The binder covered a largely helical patch on the surface of a DUF434 domain-containing protein from Sulfuracidifex, where nonpolar side chains lay among polar and charged ones.

The target sequence was: MTSSESRLNEAIQDYKFLLNRGYSRQVSLYVLTSRYLLSEEERLILYRCVHSDQEIARIKKREEESKNDSFKKVLVDGFNLAFSVISLSFGEAYTCDDGYIRDVGMGKFKKEKNLIISALTILNELCFSMNKECTFVLDAQVSKSGEIAKHMQVVGARTVLSKTVDSFLINSDSLVASNDFLILMKAKRIINLLSESTNLAKHVIDINSIKFHI

The starting design, a 72-residue minibinder, was: METIEEVKEKIQKERKKLRKKIIEFFKSARESKKNPKYIEKVYKLAQEILGLQKQIGEIIEDFVQELQEEEK

All structures and effects on binding were computed, and none was measured. Each mutant was made from, and compared with, the best design so far, called the parent.

## Mutant 1: positions 30, 49 and 57

Arg30Asp+Ile49His+Gly57Gln was predicted to bind more weakly than the starting design. The changes reversed a charge in the binder's first helix and put polar side chains into its second. Neither design could be placed reliably on the target, so no contacts explained the difference. The starting design remained the parent.

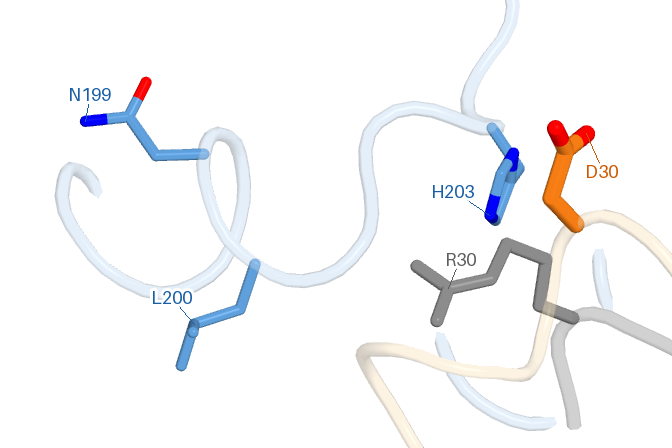
Arg30Asp near the target's Asn199, Leu200 and His203, with the old side chain gray, the new one orange and target residues blue. In every panel, a dashed line is a polar contact in that particular model; a bond that most other predictions lack is treated as absent in the text.

## Mutant 2: positions 43 and 46

Tyr43Arg+Ala46Leu was predicted to bind far more tightly. A defined binding mode emerged, with both new residues of the second helix at the interface. Arg43 lay against the target's Ser89 and Phe90, while Leu46 rested on the target's Ser118 and hydrogen-bonded to it through its own backbone. Leucine offers more nonpolar surface than alanine and may have helped seat the helix, although the two changes were not tested separately. This mutant became the parent.

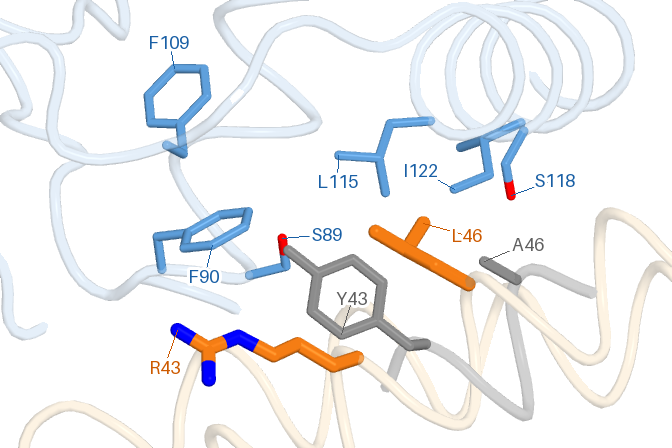
Tyr43Arg+Ala46Leu with the target's Ser89, Phe90, Ser118 and Ile122.

## Mutant 3: positions 43 and 53

With Arg43Phe+Gln53Tyr, predicted binding was much weaker. Phe43 left the target's Ser89 and Phe90 for Leu115. Gln53 had touched the target's Thr121 and Val155 and hydrogen-bonded to the backbone of His151; tyrosine kept the packing and reached Ile117, but lacked that bond. The binder shifted, pulling its Phe25, Arg30 and Glu61 away from the target's Leu88, Leu200 and Val154, respectively. The rigid rings may not have fitted the original arrangement.

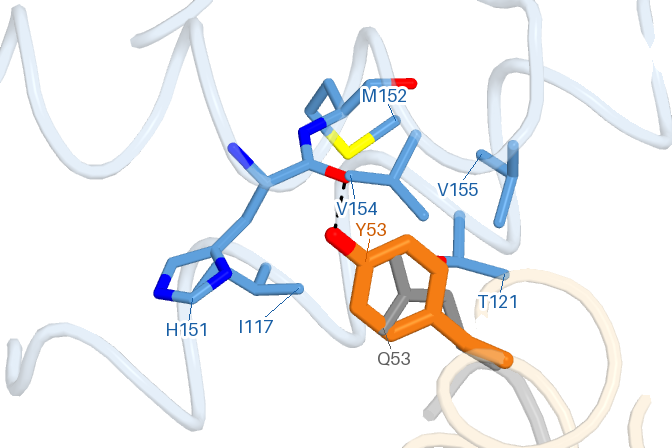
Gln53Tyr among the target's Ile117, Thr121, His151 and Val155.

## Mutant 4: positions 19 and 22

Arg19Glu+Ile22Glu also weakened predicted binding greatly, and left the binder without a reliable position. In the parent's first helix, Arg19 had formed a salt bridge with the target's Glu125, and Ile22 had packed against the target's Ile122 and Glu125. Two new carboxylates beside an acidic residue probably brought repulsion, compounded by the loss of a hydrophobic contact.

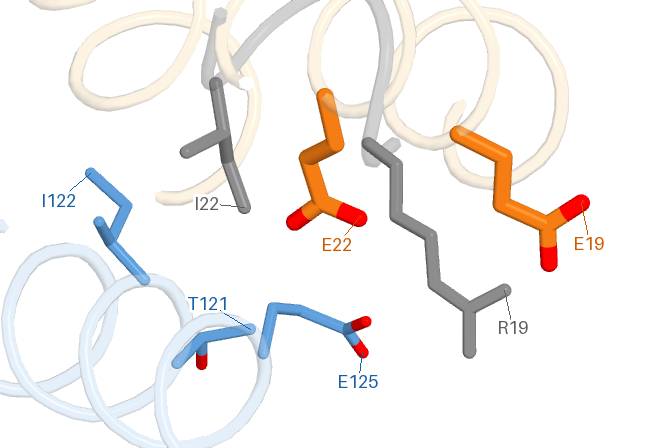
Arg19Glu+Ile22Glu beside the target's Thr121, Ile122 and Glu125.

## Mutant 5: positions 43, 49 and 56

Arg43Glu+Ile49Phe+Ile56Phe was expected to bind far more weakly than the parent. No dependable complex was found. Besides reversing the charge next to the target's Ser89 and Phe90, the changes enlarged Ile49, which had sat on the target's Thr121 and Ile122, and Ile56, which had met the target's Val155. Crowding was plausible, but no single change could be blamed.

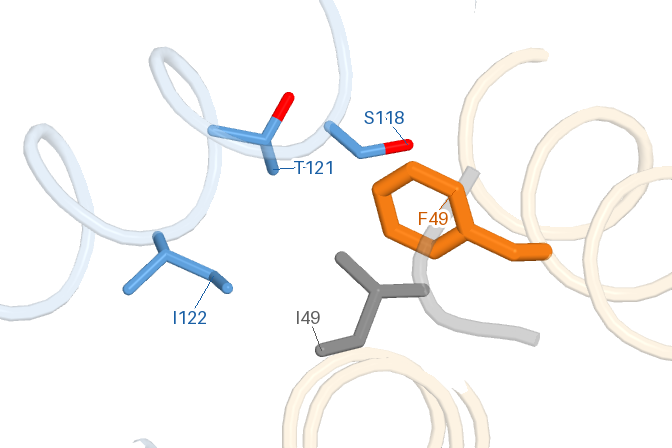
Ile49Phe facing the target's Ser118, Thr121 and Ile122.

## Mutant 6: positions 30 and 53

For Arg30Gln+Gln53Ile, the prediction was much weaker binding, with no settled placement on the target. Arg30 had leaned on the target's Leu200, and glutamine was shorter and uncharged. Isoleucine, like tyrosine before it, was bulkier near the backbone than Gln53, and it could not hydrogen-bond to the target's His151. This suggested that position 53 needed more than hydrophobic bulk.

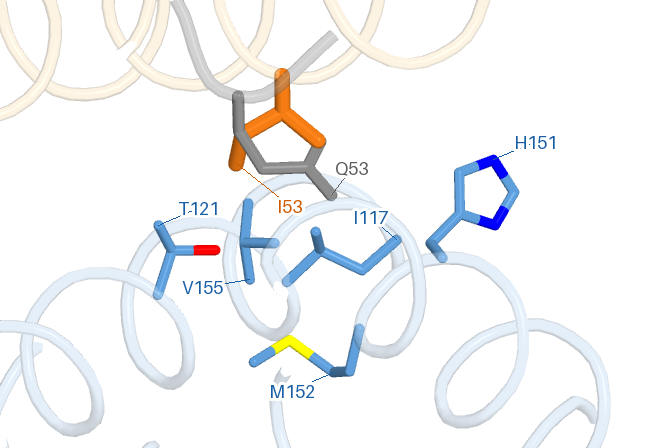
Gln53Ile near the target's Thr121, His151 and Val155.

## Mutant 7: positions 15 and 25

Arg15Lys+Phe25Trp was predicted to bind much more weakly. Despite keeping its charge, Lys15 made no lasting contact, whereas Arg15 had formed a salt bridge with the target's Glu125. Trp25 retained phenylalanine's packing on the target's Val85, Leu88 and Ile122 and added a hydrogen bond to Ser89, but the binder's neighboring Phe26 lost the target's Leu200. The extra bond evidently did not make up for the disturbance.

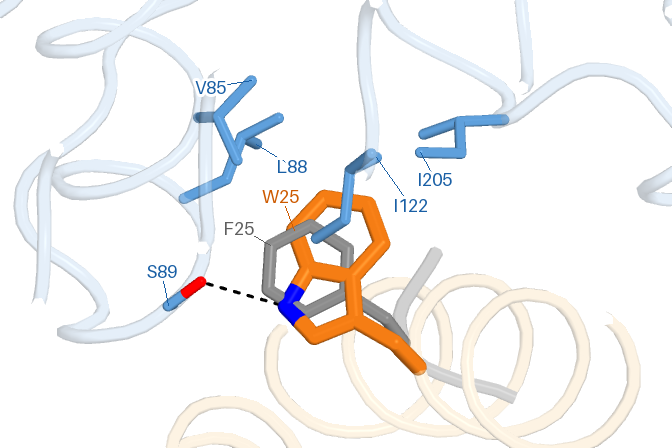
Phe25Trp among the target's Val85, Leu88, Ser89 and Ile122.

## Mutant 8: positions 18 and 30

Predicted binding fell sharply with Leu18Ala+Arg30Tyr, and the binder's position became uncertain. Leu18 had covered the target's Thr121 and Glu125, which alanine was probably too short to do. Tyrosine replaced the flexible, charged Arg30 beside the target's Leu200 with a stiff ring. Either change could have been responsible.

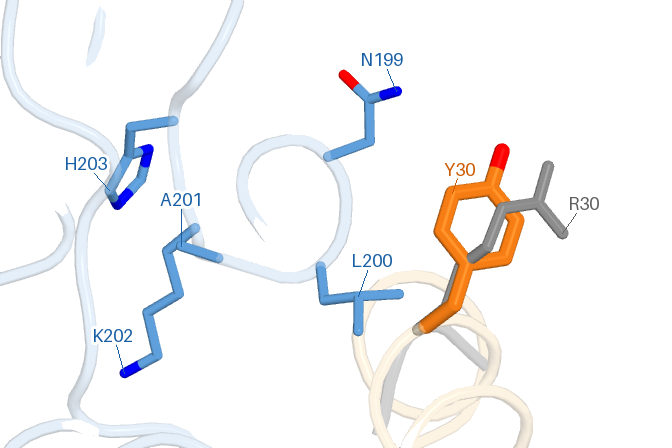
Arg30Tyr beside the target's Asn199, Leu200 and Ala201.

## Mutant 9: positions 53 and 54

Gln53Ser+Lys54Tyr was predicted to bind more tightly. Ser53 gave up glutamine's contact with the target's Val155, but stayed against Thr121 and hydrogen-bonded to both Thr121 and His151. Lys54 had only grazed the target's Asn114, whereas Tyr54 packed on His151. A small hydroxyl side chain and an adjacent ring seemed to complement this polar, partly aromatic site. Both changes were carried forward in the new parent.

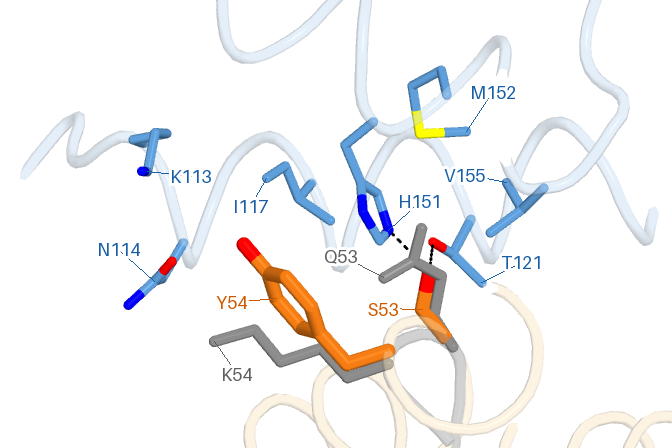
Gln53Ser+Lys54Tyr with the target's Asn114, Thr121, His151 and Val155.

## Mutant 10: positions 15, 18 and 43

Arg15Tyr+Leu18Gln+Arg43Glu left predicted binding about the same, and was not kept. Tyr15 exchanged arginine's salt bridge to the target's Glu125 and contact with Phe128 for packing on Val155. Gln18 merely brushed the target's Thr121. Glu43 lost Arg43's contacts with the target's Ser89 and Phe90, including a hydrogen bond to the Ser89 backbone.

The binder shifted, lifting its Phe25 off the target's Val85, Leu88 and Ile122. Its Ile11, Arg19 and Ile22 instead reached the target's Val154, Phe128 and Thr121, respectively, which may have offset the losses.

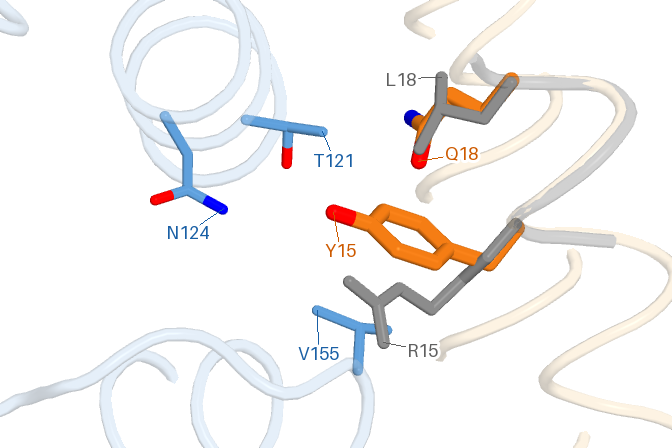
Arg15Tyr+Leu18Gln near the target's Thr121, Asn124 and Val155, with the old binder laid onto the new pose.

## Mutant 11: positions 15 and 29

Arg15His+Ala29Val made little difference to predicted binding. His15 lost the target's Phe128 but hydrogen-bonded to Glu125, perhaps standing in for the salt bridge. Val29, like alanine, only skimmed the target's Leu88, and now also skimmed Leu200, while the binder's Phe25 lost its contact with Leu88. The parent was retained.

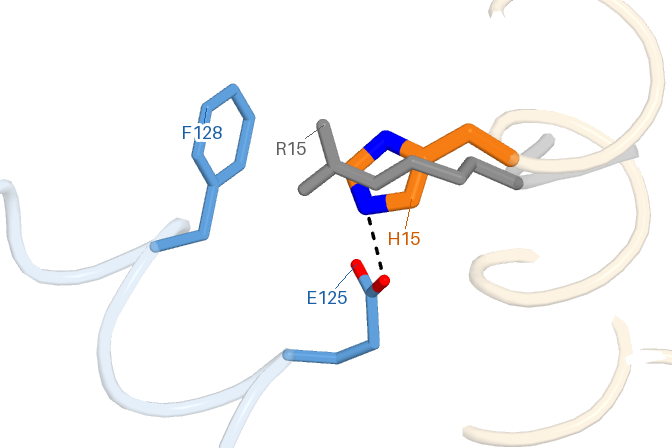
Arg15His beside the target's Glu125 and Phe128.

## Mutant 12: positions 42 and 54

Val42Ser+Tyr54Phe was predicted to bind about as tightly as the parent, which stayed in place. Ser42 still met the target's Ser89, and Phe54 still lay on the target's His151, suggesting that the tyrosine hydroxyl was dispensable. Elsewhere, the binder's Phe25 traded the target's Leu88 for Ser89, its Phe26 gained the target's Ala201 and Ile205, and its Arg43 lost the hydrogen bond to the Ser89 backbone.

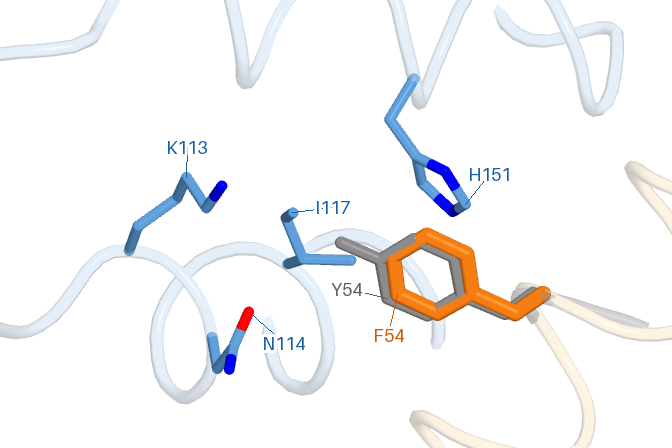
Tyr54Phe near the target's Asn114, Ile117 and His151.

## Mutant 13: positions 15 and 19

Arg15Ala+Arg19Glu gave far weaker predicted binding. Ala15 made no stable contact, forfeiting the target's Glu125 and Phe128. Arg19 had only lightly touched the target's Glu125 in this parent, but Glu19 put a like charge close to it, and the binder adopted a different pose. As in mutant 4, an acid here appeared unfavorable, although it again came with a second change.

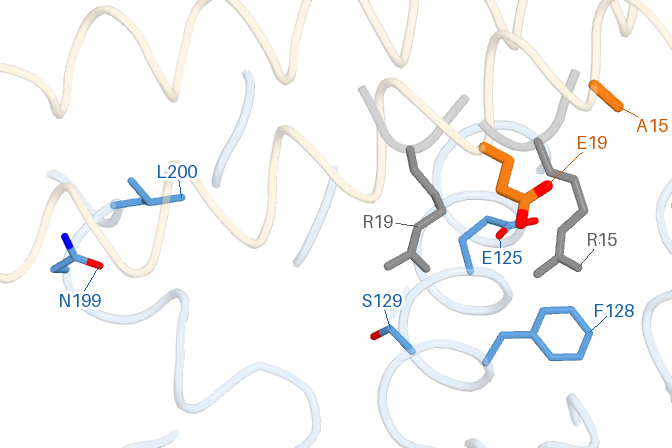
Arg15Ala+Arg19Glu near the target's Glu125, Phe128 and Ser129.

## Mutant 14: positions 15, 22 and 57

Arg15Tyr+Ile22Phe+Gly57Tyr was modelled as binding much more weakly. It had no well-defined position on the target. Tyr15 had been tolerated in mutant 10, though in a shifted pose, so suspicion fell more on the other rings. Ile22 had fitted against the target's Ile122 and Glu125, and Gly57 had just touched the target's Val154 and Val155; either site may have lacked room.

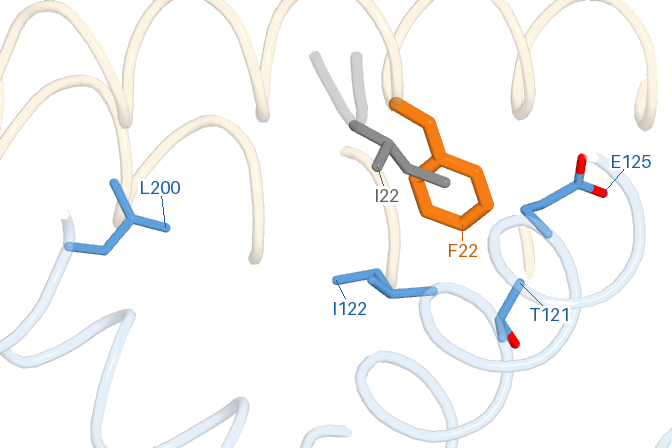
Ile22Phe facing the target's Thr121, Ile122 and Glu125.

## Mutant 15: positions 54 and 61

The Tyr54Leu+Glu61Ala mutant was predicted to bind more weakly. Leu54 scarcely reached the target's His151, and Ala61 lost glutamate's packing on the target's Val154. Since phenylalanine had preserved the His151 contact, a flat ring probably suited position 54 better than a branched chain, though shortening residue 61 may have contributed.

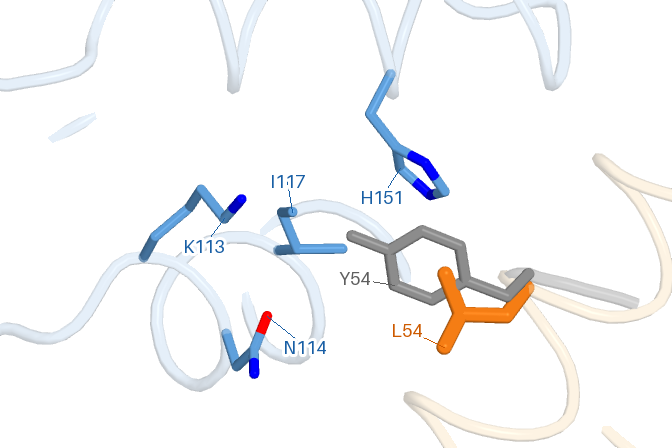
Tyr54Leu near the target's Asn114, Ile117 and His151.

## Mutant 16: positions 19, 29 and 42

Tighter binding was predicted for Arg19Ile+Ala29Val+Val42Ala. Ile19, like arginine, made only slight contact with the target's Glu125. Val29 now packed properly on the target's Leu88, and Ala42 kept the contact with the target's Ser89. The binder's Phe25 and Ile39 gained the target's Ser89 and Phe90, respectively, while its Arg15 left the target's Phe128 and settled against Glu125.

Val29 had brought no gain alongside His15, so its value may have depended on context, perhaps on a smaller residue 42 letting the helices sit closer. All three changes passed into the new parent.

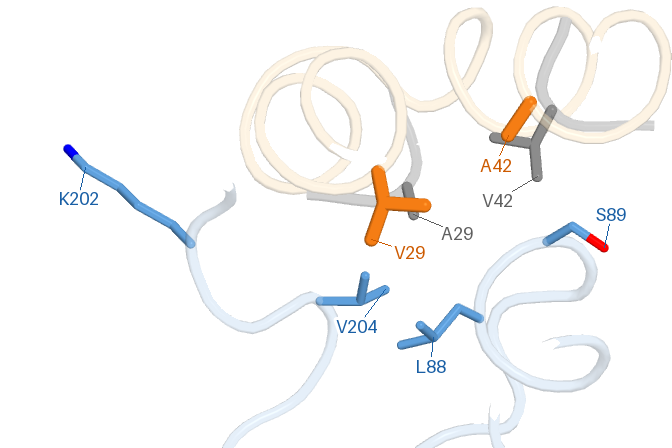
Ala29Val+Val42Ala beside the target's Leu88 and Ser89.

## Mutant 17: positions 7 and 30

Val7Thr+Arg30Lys left predicted binding essentially unchanged, and was not adopted. Residue 7 stayed clear of the target in both designs. Lys30 packed on the target's Leu200, which arginine had only grazed in this parent, so a long basic side chain of either kind seemed acceptable.

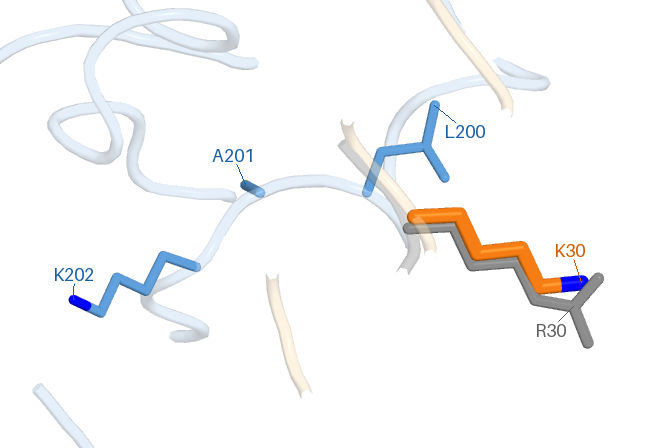
Arg30Lys near the target's Leu200, Ala201 and Lys202.

## What the predictions favored

The best design was mutant 16, carrying Arg19Ile+Ala29Val+Val42Ala+Tyr43Arg+Ala46Leu+Gln53Ser+Lys54Tyr. It had a confidently modelled interface and was predicted to bind far more tightly than the starting design.

Its sequence was: METIEEVKEKIQKERKKLIKKIIEFFKSVRESKKNPKYIEKARKLLQEILGLSYQIGEIIEDFVQELQEEEK

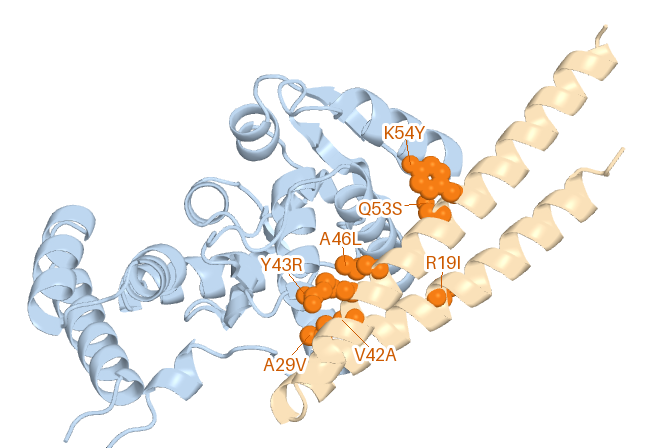
The final complex, with the target pale blue, the binder pale orange and side chains that differ from the start shown as orange spheres.

The predictions favored a nonpolar core of moderate bulk. The binder's Leu18, Ile22, Leu46 and Ile49 covered the target's Ser118, Thr121, Ile122 and Glu125, with Leu50 on the target's Asn114 and Ile117. The binder's Phe25, Phe26 and Val29 together covered the target's Val85, Leu88, Ile122 and Leu126.

Around this core, the target's Ser89 and Phe90 were served by the binder's Ile39, a small residue at 42 and arginine at 43. The target's Thr121 and His151 favored serine at binder position 53 with an aromatic ring at 54, while the binder's Ile56 and Glu61 met the target's Val155 and Val154. The target's Glu125 paired with Arg15, although histidine was tolerated, as was tyrosine in a shifted pose.

The predictions argued against acids at binder positions 19 and 22, bulky residues at 53, and larger aromatic side chains at 22, 25, 49, 56 or 57. Because every mutant combined changes, these preferences remained inferences rather than isolated effects.